# Shaping a minibinder against a DUF7674 protein

The target is a DUF7674 domain-containing protein from Chitinophagaceae, and the sequence shown may be just one domain of it.

Target sequence: MITRYEVPVLLKATIPDLQQTCMPAKASLEIYVAMNSFTDLTRHAVEDHNMNLAKRCFTLAEKLYREGDSLVKLLIENCFVYSFSLFMPKDRHEMLIVESMIPASLYNLYVKQVSASGC

Its site is mostly helical, offering greasy leucines and tyrosine rings alongside polar side chains and backbone groups. The binder is a helical protein of 74 residues.

Starting binder: SNEFIRDPVLEMLKIIKRSYGKDHPELAPSYAKLEQMIENGASFEEIKEALKKFKKKLGEEEAEFIDVLIEILD

Modelled complex:
Amino acid sequence: MITRYEVPVLLKATIPDLQQTCMPAKASLEIYVAMNSFTDLTRHAVEDHNMNLAKRCFTLAEKLYREGDSLVKLLIENCFVYSFSLFMPKDRHEMLIVESMIPASLYNLYVKQVSASGC
Amino acid sequence: SNEFIRDPVLEMLKIIKRSYGKDHPELAPSYAKLEQMIENGASFEEIKEALKKFKKKLGEEEAEFIDVLIEILD
């Protein structure tokens, strides 16, 4: 199980492009800051058509959702996956390309979120 | 106090609500009251006390995440 305390170090080790911001004094705040940075990097990778980086980010996010503790899972679903609406293209062809990079477990979470919002 | 943590705490509360709020619509007024309290600049001590009271209404998983917020505010 990947704990909330391991995630900031794991993200930086796996994706060297992640920016380091101010280190929070509280561990639970540190994971929130790290998750936001990871989410932003993933969104920019998609928007910049950096498909290799985007796929690497989605693969890591799926591992965190599958193997993470309760807080890690909460943040993947409700921070990382919740952000998908910010970069999901409206054009169906482009949307299918982006969807092809997203692991099924994360895509299913996204679809549930869209359905709950009345789409 | 560390006012820079106010926005993260509010966003994490919204995350908790998004995950559990639909299963407990009776708690929607309680979540709204906490969000307004945080947004309106209540002291961290007032927010912690309100979170401790709110926690008593929750199942074990939600309560665990409310404890995370209390820890951040300490």

In the binder's first helix, Ile5, Pro8, Glu11 and Met12 cover target Leu29 and Tyr32, while Ile15 and Arg18 meet the target stretch from Leu74 to Tyr82. Its fourth helix and tail reach target Arg4, Ser70, Leu71 and the region around Ser28.

All structures and outcomes here are computed predictions, with no binding experiments behind them. Each design is made from, and compared with, the best so far, called the baseline. Replacements are always in the binder.

## Design 1

Does changing isoleucine 15 to asparagine, tyrosine 20 to lysine, glutamate 64 to lysine and glutamate 71 to alanine make a better binder? No, it is predicted to be far poorer.

In the baseline, Ile15 rests against target Leu74, Leu75 and Asn78, Glu64 forms a salt bridge with target Arg4, and Glu71 hydrogen-bonds to target Lys26 and Ser28. The variant cannot be placed reliably. Lost packing and charge repulsion are plausible causes, but neither is isolated.

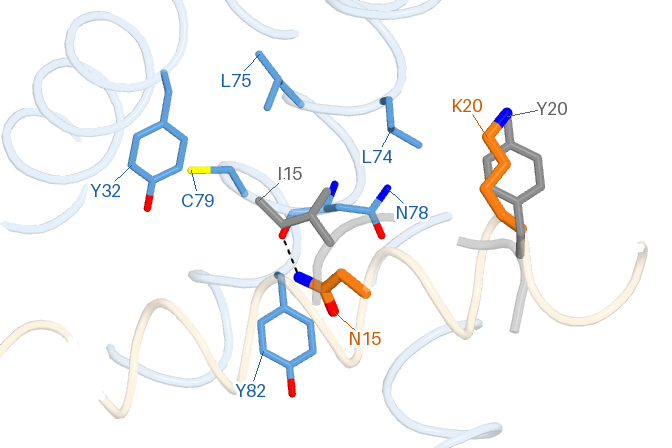
Isoleucine 15 to asparagine and tyrosine 20 to lysine near target Leu74 and Asn78, with old side chains gray, new ones orange and target residues blue. Dashes in these pictures mark polar contacts in a single prediction; some don't hold up in repeat predictions, and the text doesn't count them.

## Design 2

If we change phenylalanine 4 to arginine, isoleucine 16 to alanine, arginine 18 to alanine and aspartate 74 to tyrosine, does binding go down? Yes, predicted binding drops steeply.

Binder Arg18 normally hydrogen-bonds to the backbone of target Asn78 and lies against target Tyr82, which alanine is probably too short to do. With no dependable model of the new complex, the blame cannot be divided.

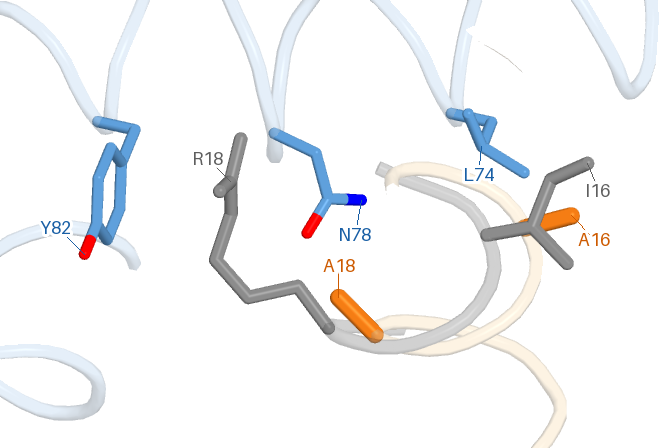
Arginine 18 to alanine and isoleucine 16 to alanine, with target Leu74, Asn78 and Tyr82.

## Design 3

How does the binder fare on changing proline 8 to tyrosine, isoleucine 15 to glutamine, serine 19 to threonine and isoleucine 72 to histidine? It is predicted to fare much worse.

Binder Pro8, Ile15 and Ile72 all lean on target leucines in the baseline. Bulkier or more polar groups may fit those surfaces badly, although the variant's position is too uncertain to tell.

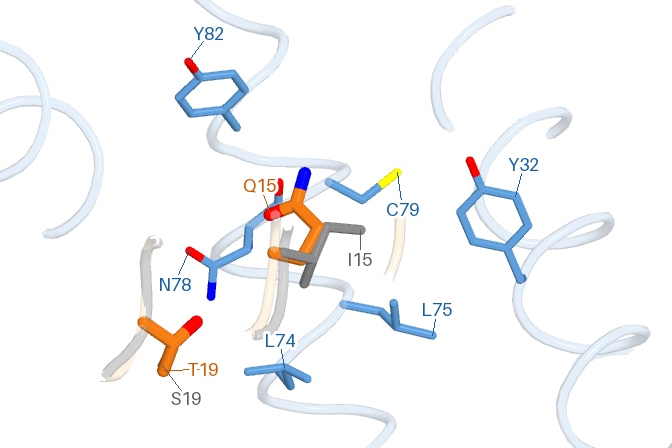
Isoleucine 15 to glutamine and serine 19 to threonine, laid onto the baseline pose near target Leu74 and Asn78.

## Design 4

Should phenylalanine 4 to histidine, methionine 12 to phenylalanine, glutamate 64 to tyrosine and glutamate 71 to isoleucine go into affinity maturation? No, together they seem to undermine predicted binding severely.

The set removes both glutamates that make polar bonds to the target and puts a rigid ring where flexible Met12 meets target Tyr32. No trustworthy arrangement emerges to show which matters most.

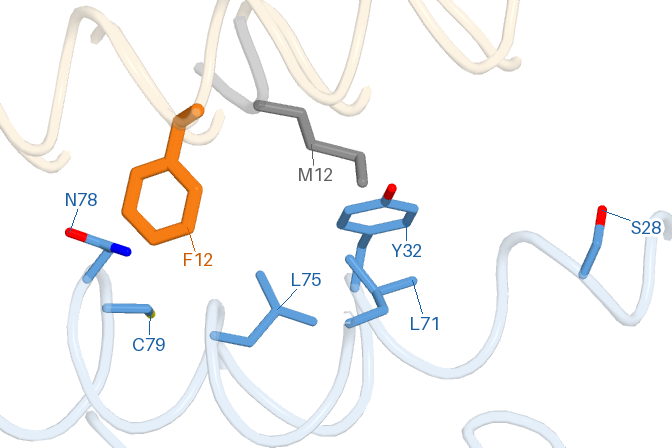
Methionine 12 to phenylalanine, with target Tyr32, Leu71 and Leu75.

## Design 5

Would phenylalanine 65 to histidine hurt how the binder sticks? Yes, it is predicted to hurt badly.

Both rings sit against target Ser70, Leu71 and Leu74, and binder Ser19 and Tyr20 even gain contact with target Leu74. The contacts alone do not explain the loss. A reasonable inference is that these leucines prefer the larger, greasier phenyl ring.

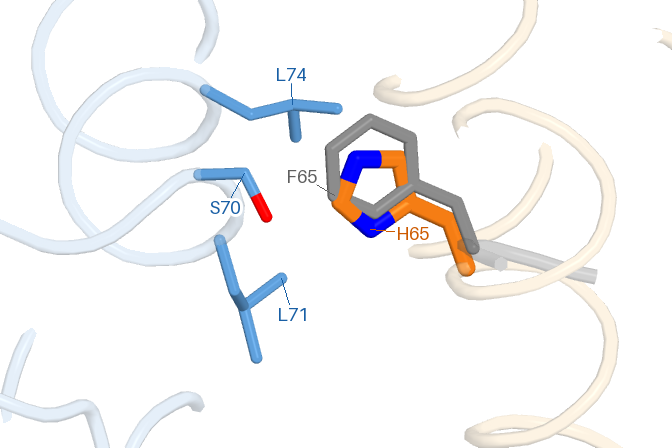
Phenylalanine 65 to histidine, with target Ser70, Leu71 and Leu74.

## Design 6

Is the methionine 12 to histidine version a better binder than the baseline? No, it is modelled as a much poorer one.

His12 keeps the packing against target Tyr32 and adds a hydrogen bond to it. However, binder Ile5 leaves target Leu29, and binder Glu71 trades its hydrogen bonds to target Lys26 and Ser28 for simple contact with the serine. The new bond apparently cannot offset these losses or the cost of burying a polar ring.

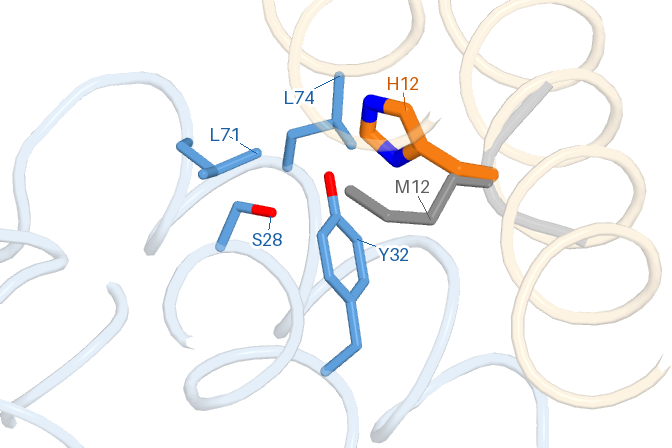
Methionine 12 to histidine, with target Ser28, Tyr32 and Leu71.

## Design 7

If we change arginine 18 to valine, does binding fall? Yes, it drops in the prediction.

Arginine reaches both the backbone of target Asn78 and the ring of target Tyr82, whereas valine only grazes the asparagine. Its short side chain probably lacks the reach, and it cannot donate a hydrogen bond.

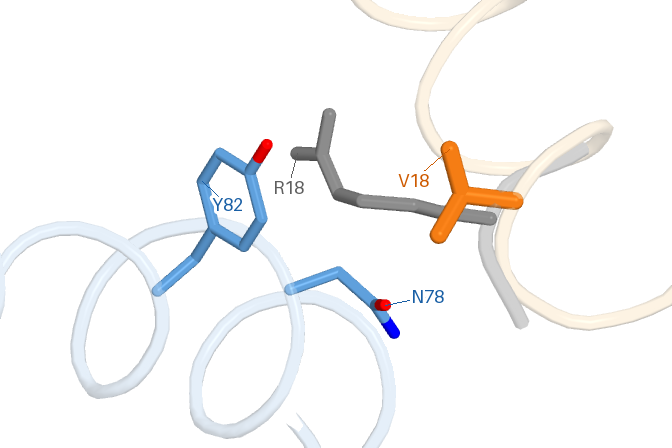
Arginine 18 to valine, with target Asn78 and Tyr82.

## Design 8

How does a design combining methionine 12 to threonine, isoleucine 15 to histidine, arginine 18 to leucine and glutamate 71 to tryptophan compare? Its computed binding is far worse.

The baseline's nonpolar partners for target Tyr32 and Leu74 turn polar, while its hydrogen-bonding partners for target Asn78 and Ser28 turn greasy. That reversal may be responsible, but the new contacts cannot be established.

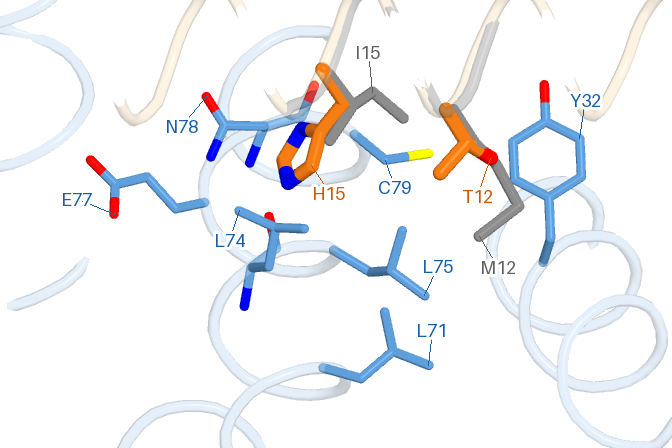
Isoleucine 15 to histidine and methionine 12 to threonine, overlaid on the baseline pose near target Tyr32, Leu74 and Asn78.

## Design 9

Do proline 8 to asparagine, isoleucine 15 to leucine, arginine 18 to valine and aspartate 74 to leucine belong in affinity maturation? No, as a group they are expected to weaken binding greatly.

Binder positions 8 and 74 keep their contacts. Leu15, however, gives up target Leu74 and Leu75 for target Tyr32, and Val18 again loses arginine's interactions. Elsewhere, binder Phe4 takes over from Ile5 on target Leu29, and binder Glu71 loses its bond to target Lys26. Val18 is unfavorable alone, so it probably explains part of the decline.

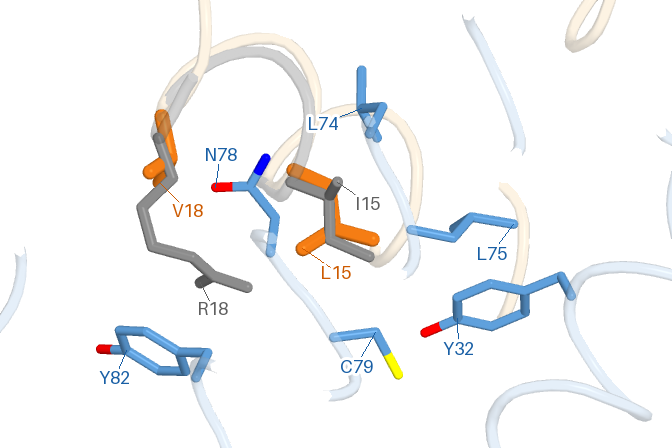
Isoleucine 15 to leucine and arginine 18 to valine, with target Tyr32, Leu74, Asn78 and Tyr82.

## Design 10

Would arginine 18 to glutamate harm the binder's grip? Yes, it is predicted to do so.

Like valine, glutamate only brushes target Asn78 and loses target Tyr82. Binder Ile15 also slips off target Leu75. Since a nonpolar and an acidic replacement both fall short, arginine's length and hydrogen-bond donors are likely what count.

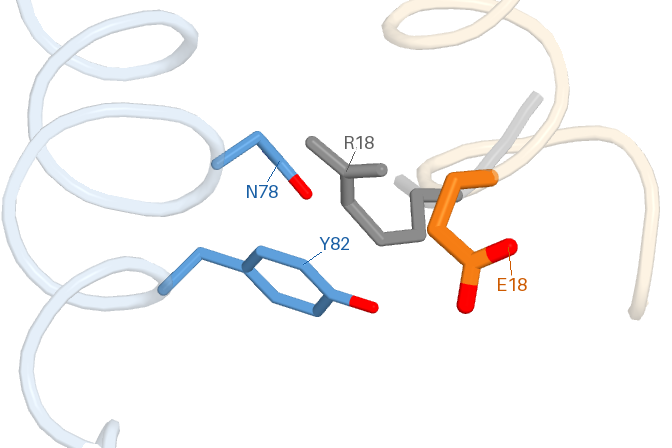
Arginine 18 to glutamate, with target Asn78 and Tyr82.

## Design 11

Does isoleucine 15 to valine give a better binder? No, the prediction is a poorer one.

One carbon smaller, valine holds target Leu74 but loses target Leu75 and Asn78. Binder Glu11 also leaves target Tyr32, although binder Ser19 gains target Leu74. Isoleucine seems to fill this space more completely.

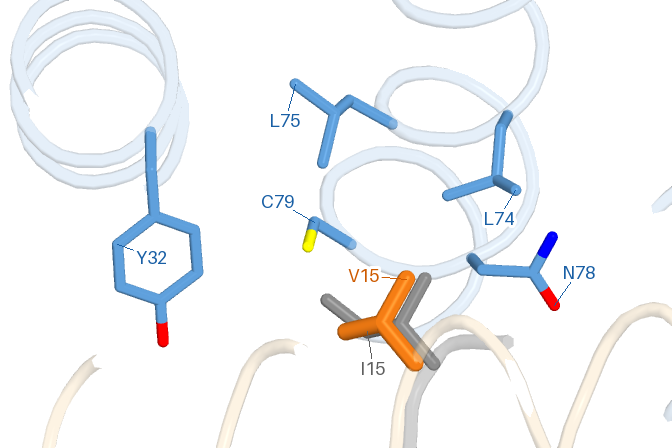
Isoleucine 15 to valine, with target Leu74, Leu75 and Asn78.

## Design 12

If we introduce isoleucine 5 to glutamate, arginine 18 to glycine, lysine 22 to phenylalanine and valine 68 to serine, does binding go down? Yes, modelled binding falls sharply.

The set replaces side chains that rest on target Leu29, Tyr82 and Ala116, and glycine may also loosen the binder's first helix. No reliable placement is found, so the cause stays open.

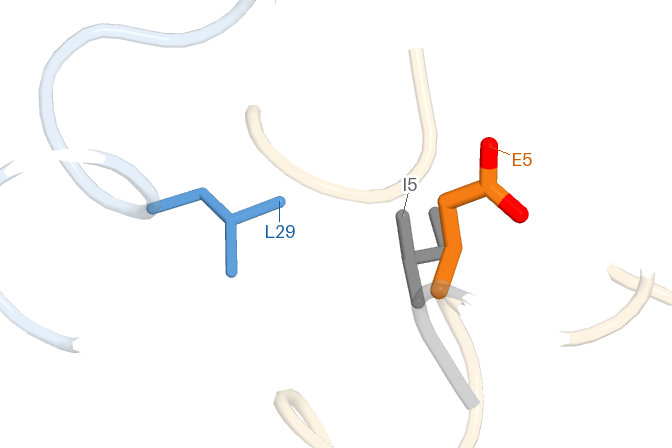
Isoleucine 5 to glutamate, superimposed on the baseline pose beside target Leu29.

## Design 13

How does lysine 52 to arginine fare against the baseline? It is predicted to fare about equally.

This position lies in the binder's third helix, where neither side chain makes lasting contact with the target, and the charge is unchanged. The starting binder remains the baseline.

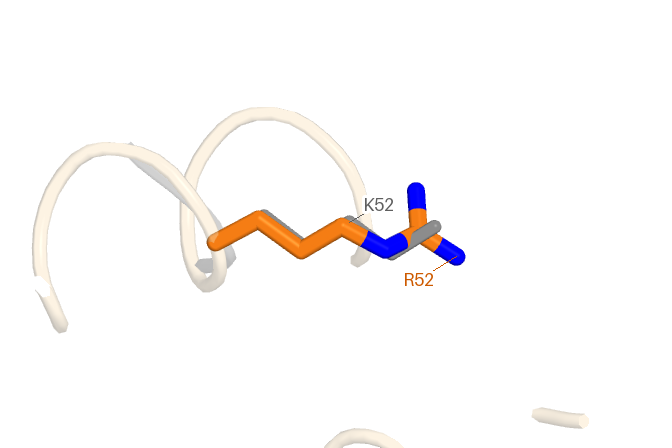
Lysine 52 to arginine, with no target residue near enough to draw.

## Design 14

Should valine 68 to serine go into affinity maturation? No, it seems to cut predicted binding heavily.

Val68, in the binder's fourth helix, lightly touches target Arg4, Ser28 and Leu71, and serine keeps only the touch on Ser28. Binder Ser19 and Tyr20 gain contact with target Leu74. These modest shifts hardly explain so large a loss, though a smaller, polar side chain may leave a gap beside target Leu71.

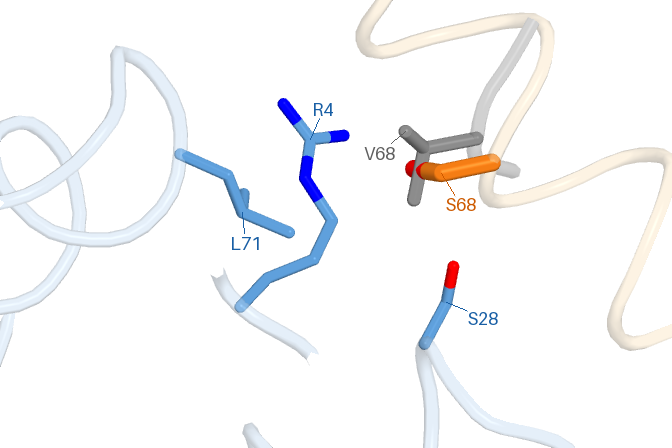
Valine 68 to serine, with target Arg4, Ser28 and Leu71.

## Design 15

Would valine 68 to histidine hurt how the binder sticks? No, it is actually predicted to help.

Histidine turns valine's light touches into packing against target Arg4, Ser28 and Leu71, and hydrogen-bonds to that arginine and the serine's backbone. Since serine is also polar yet does badly here, the benefit probably depends on the ring's size and reach.

Binder Met12 gains target Leu71, and binder Ile5 moves from target Leu29 to Lys26. Binder Glu71 exchanges its bonds to target Lys26 and Ser28 for one to target Tyr5. His68 is carried forward in the new baseline.

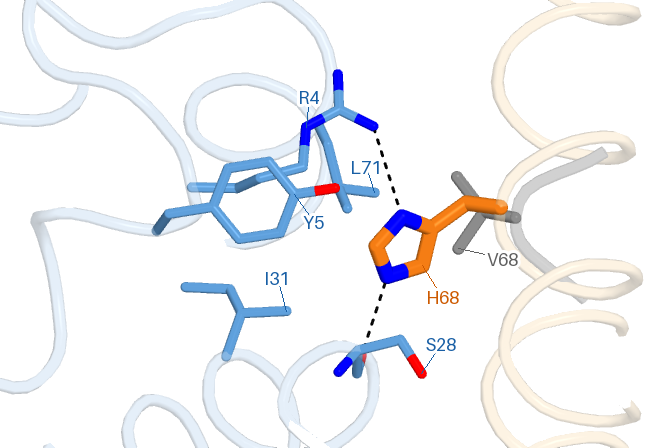
Valine 68 to histidine, with target Arg4, Tyr5, Ser28 and Leu71.

## Design 16

Does changing proline 8 to asparagine, glutamate 11 to glycine, methionine 12 to leucine and serine 19 to glutamine improve on the His68 baseline? Yes, this is predicted to be the better binder.

Where Ser19 scarcely reaches the target, Gln19 lies against target Leu74 and hydrogen-bonds to target Asn78. Asn8 preserves proline's contacts, Gly11 largely lets go of target Tyr32, and Leu12 keeps that tyrosine but loses target Leu71. Binder Phe4 gains target Leu29 and Val33, binder Ile15 gains target Tyr32, and binder Ile5 leaves target Lys26.

Glutamine's reach is an appealing explanation, but none of these replacements is tested alone. All four are kept.

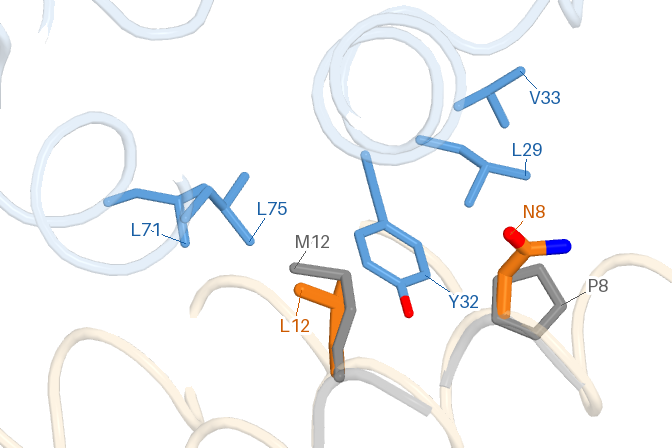
Proline 8 to asparagine and methionine 12 to leucine, with target Leu29, Tyr32 and Val33.

## What this target wants

The best design overall combines His68 with Asn8, Gly11, Leu12 and Gln19. It is predicted to bind far better than the start, with a confidently modelled interface.

Final binder: SNEFIRDNVLGLLKIIKRQYGKDHPELAPSYAKLEQMIENGASFEEIKEALKKFKKKLGEEEAEFIDHLIEILD

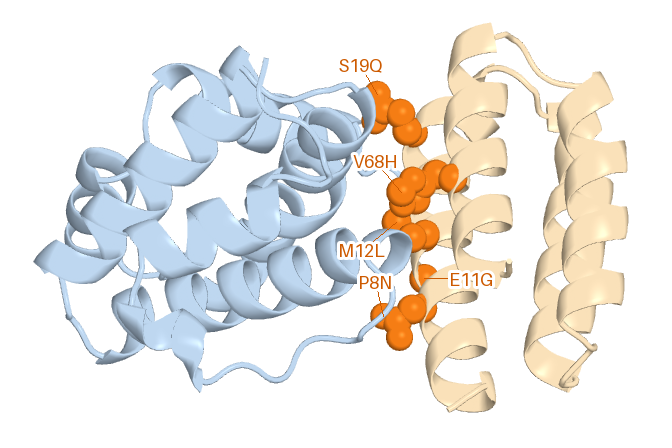
The whole final complex, with the target pale blue, the binder pale orange and side chains that differ from the start as orange spheres.

In the binder's first helix, the predictions favor a nonpolar chain such as methionine or leucine at 12 against target Tyr32, isoleucine at 15 beside target Leu74, and arginine at 18 to reach target Asn78 and Tyr82. Glutamine at 19 is supported only as part of a group.

In the fourth helix, they favor phenylalanine at 65 against the target's leucines and histidine at 68 to fill space and hydrogen-bond between target Arg4 and Ser28. Binder Glu64 and Glu71 supply polar bonds, and binder Phe4 and Ile72 cover target Leu29, though none of these is tested alone.

The predictions argue against histidine at binder positions 12 or 65, smaller side chains at 15 or 68, giving up arginine at 18, and reversing the polarity of several contacting residues at once.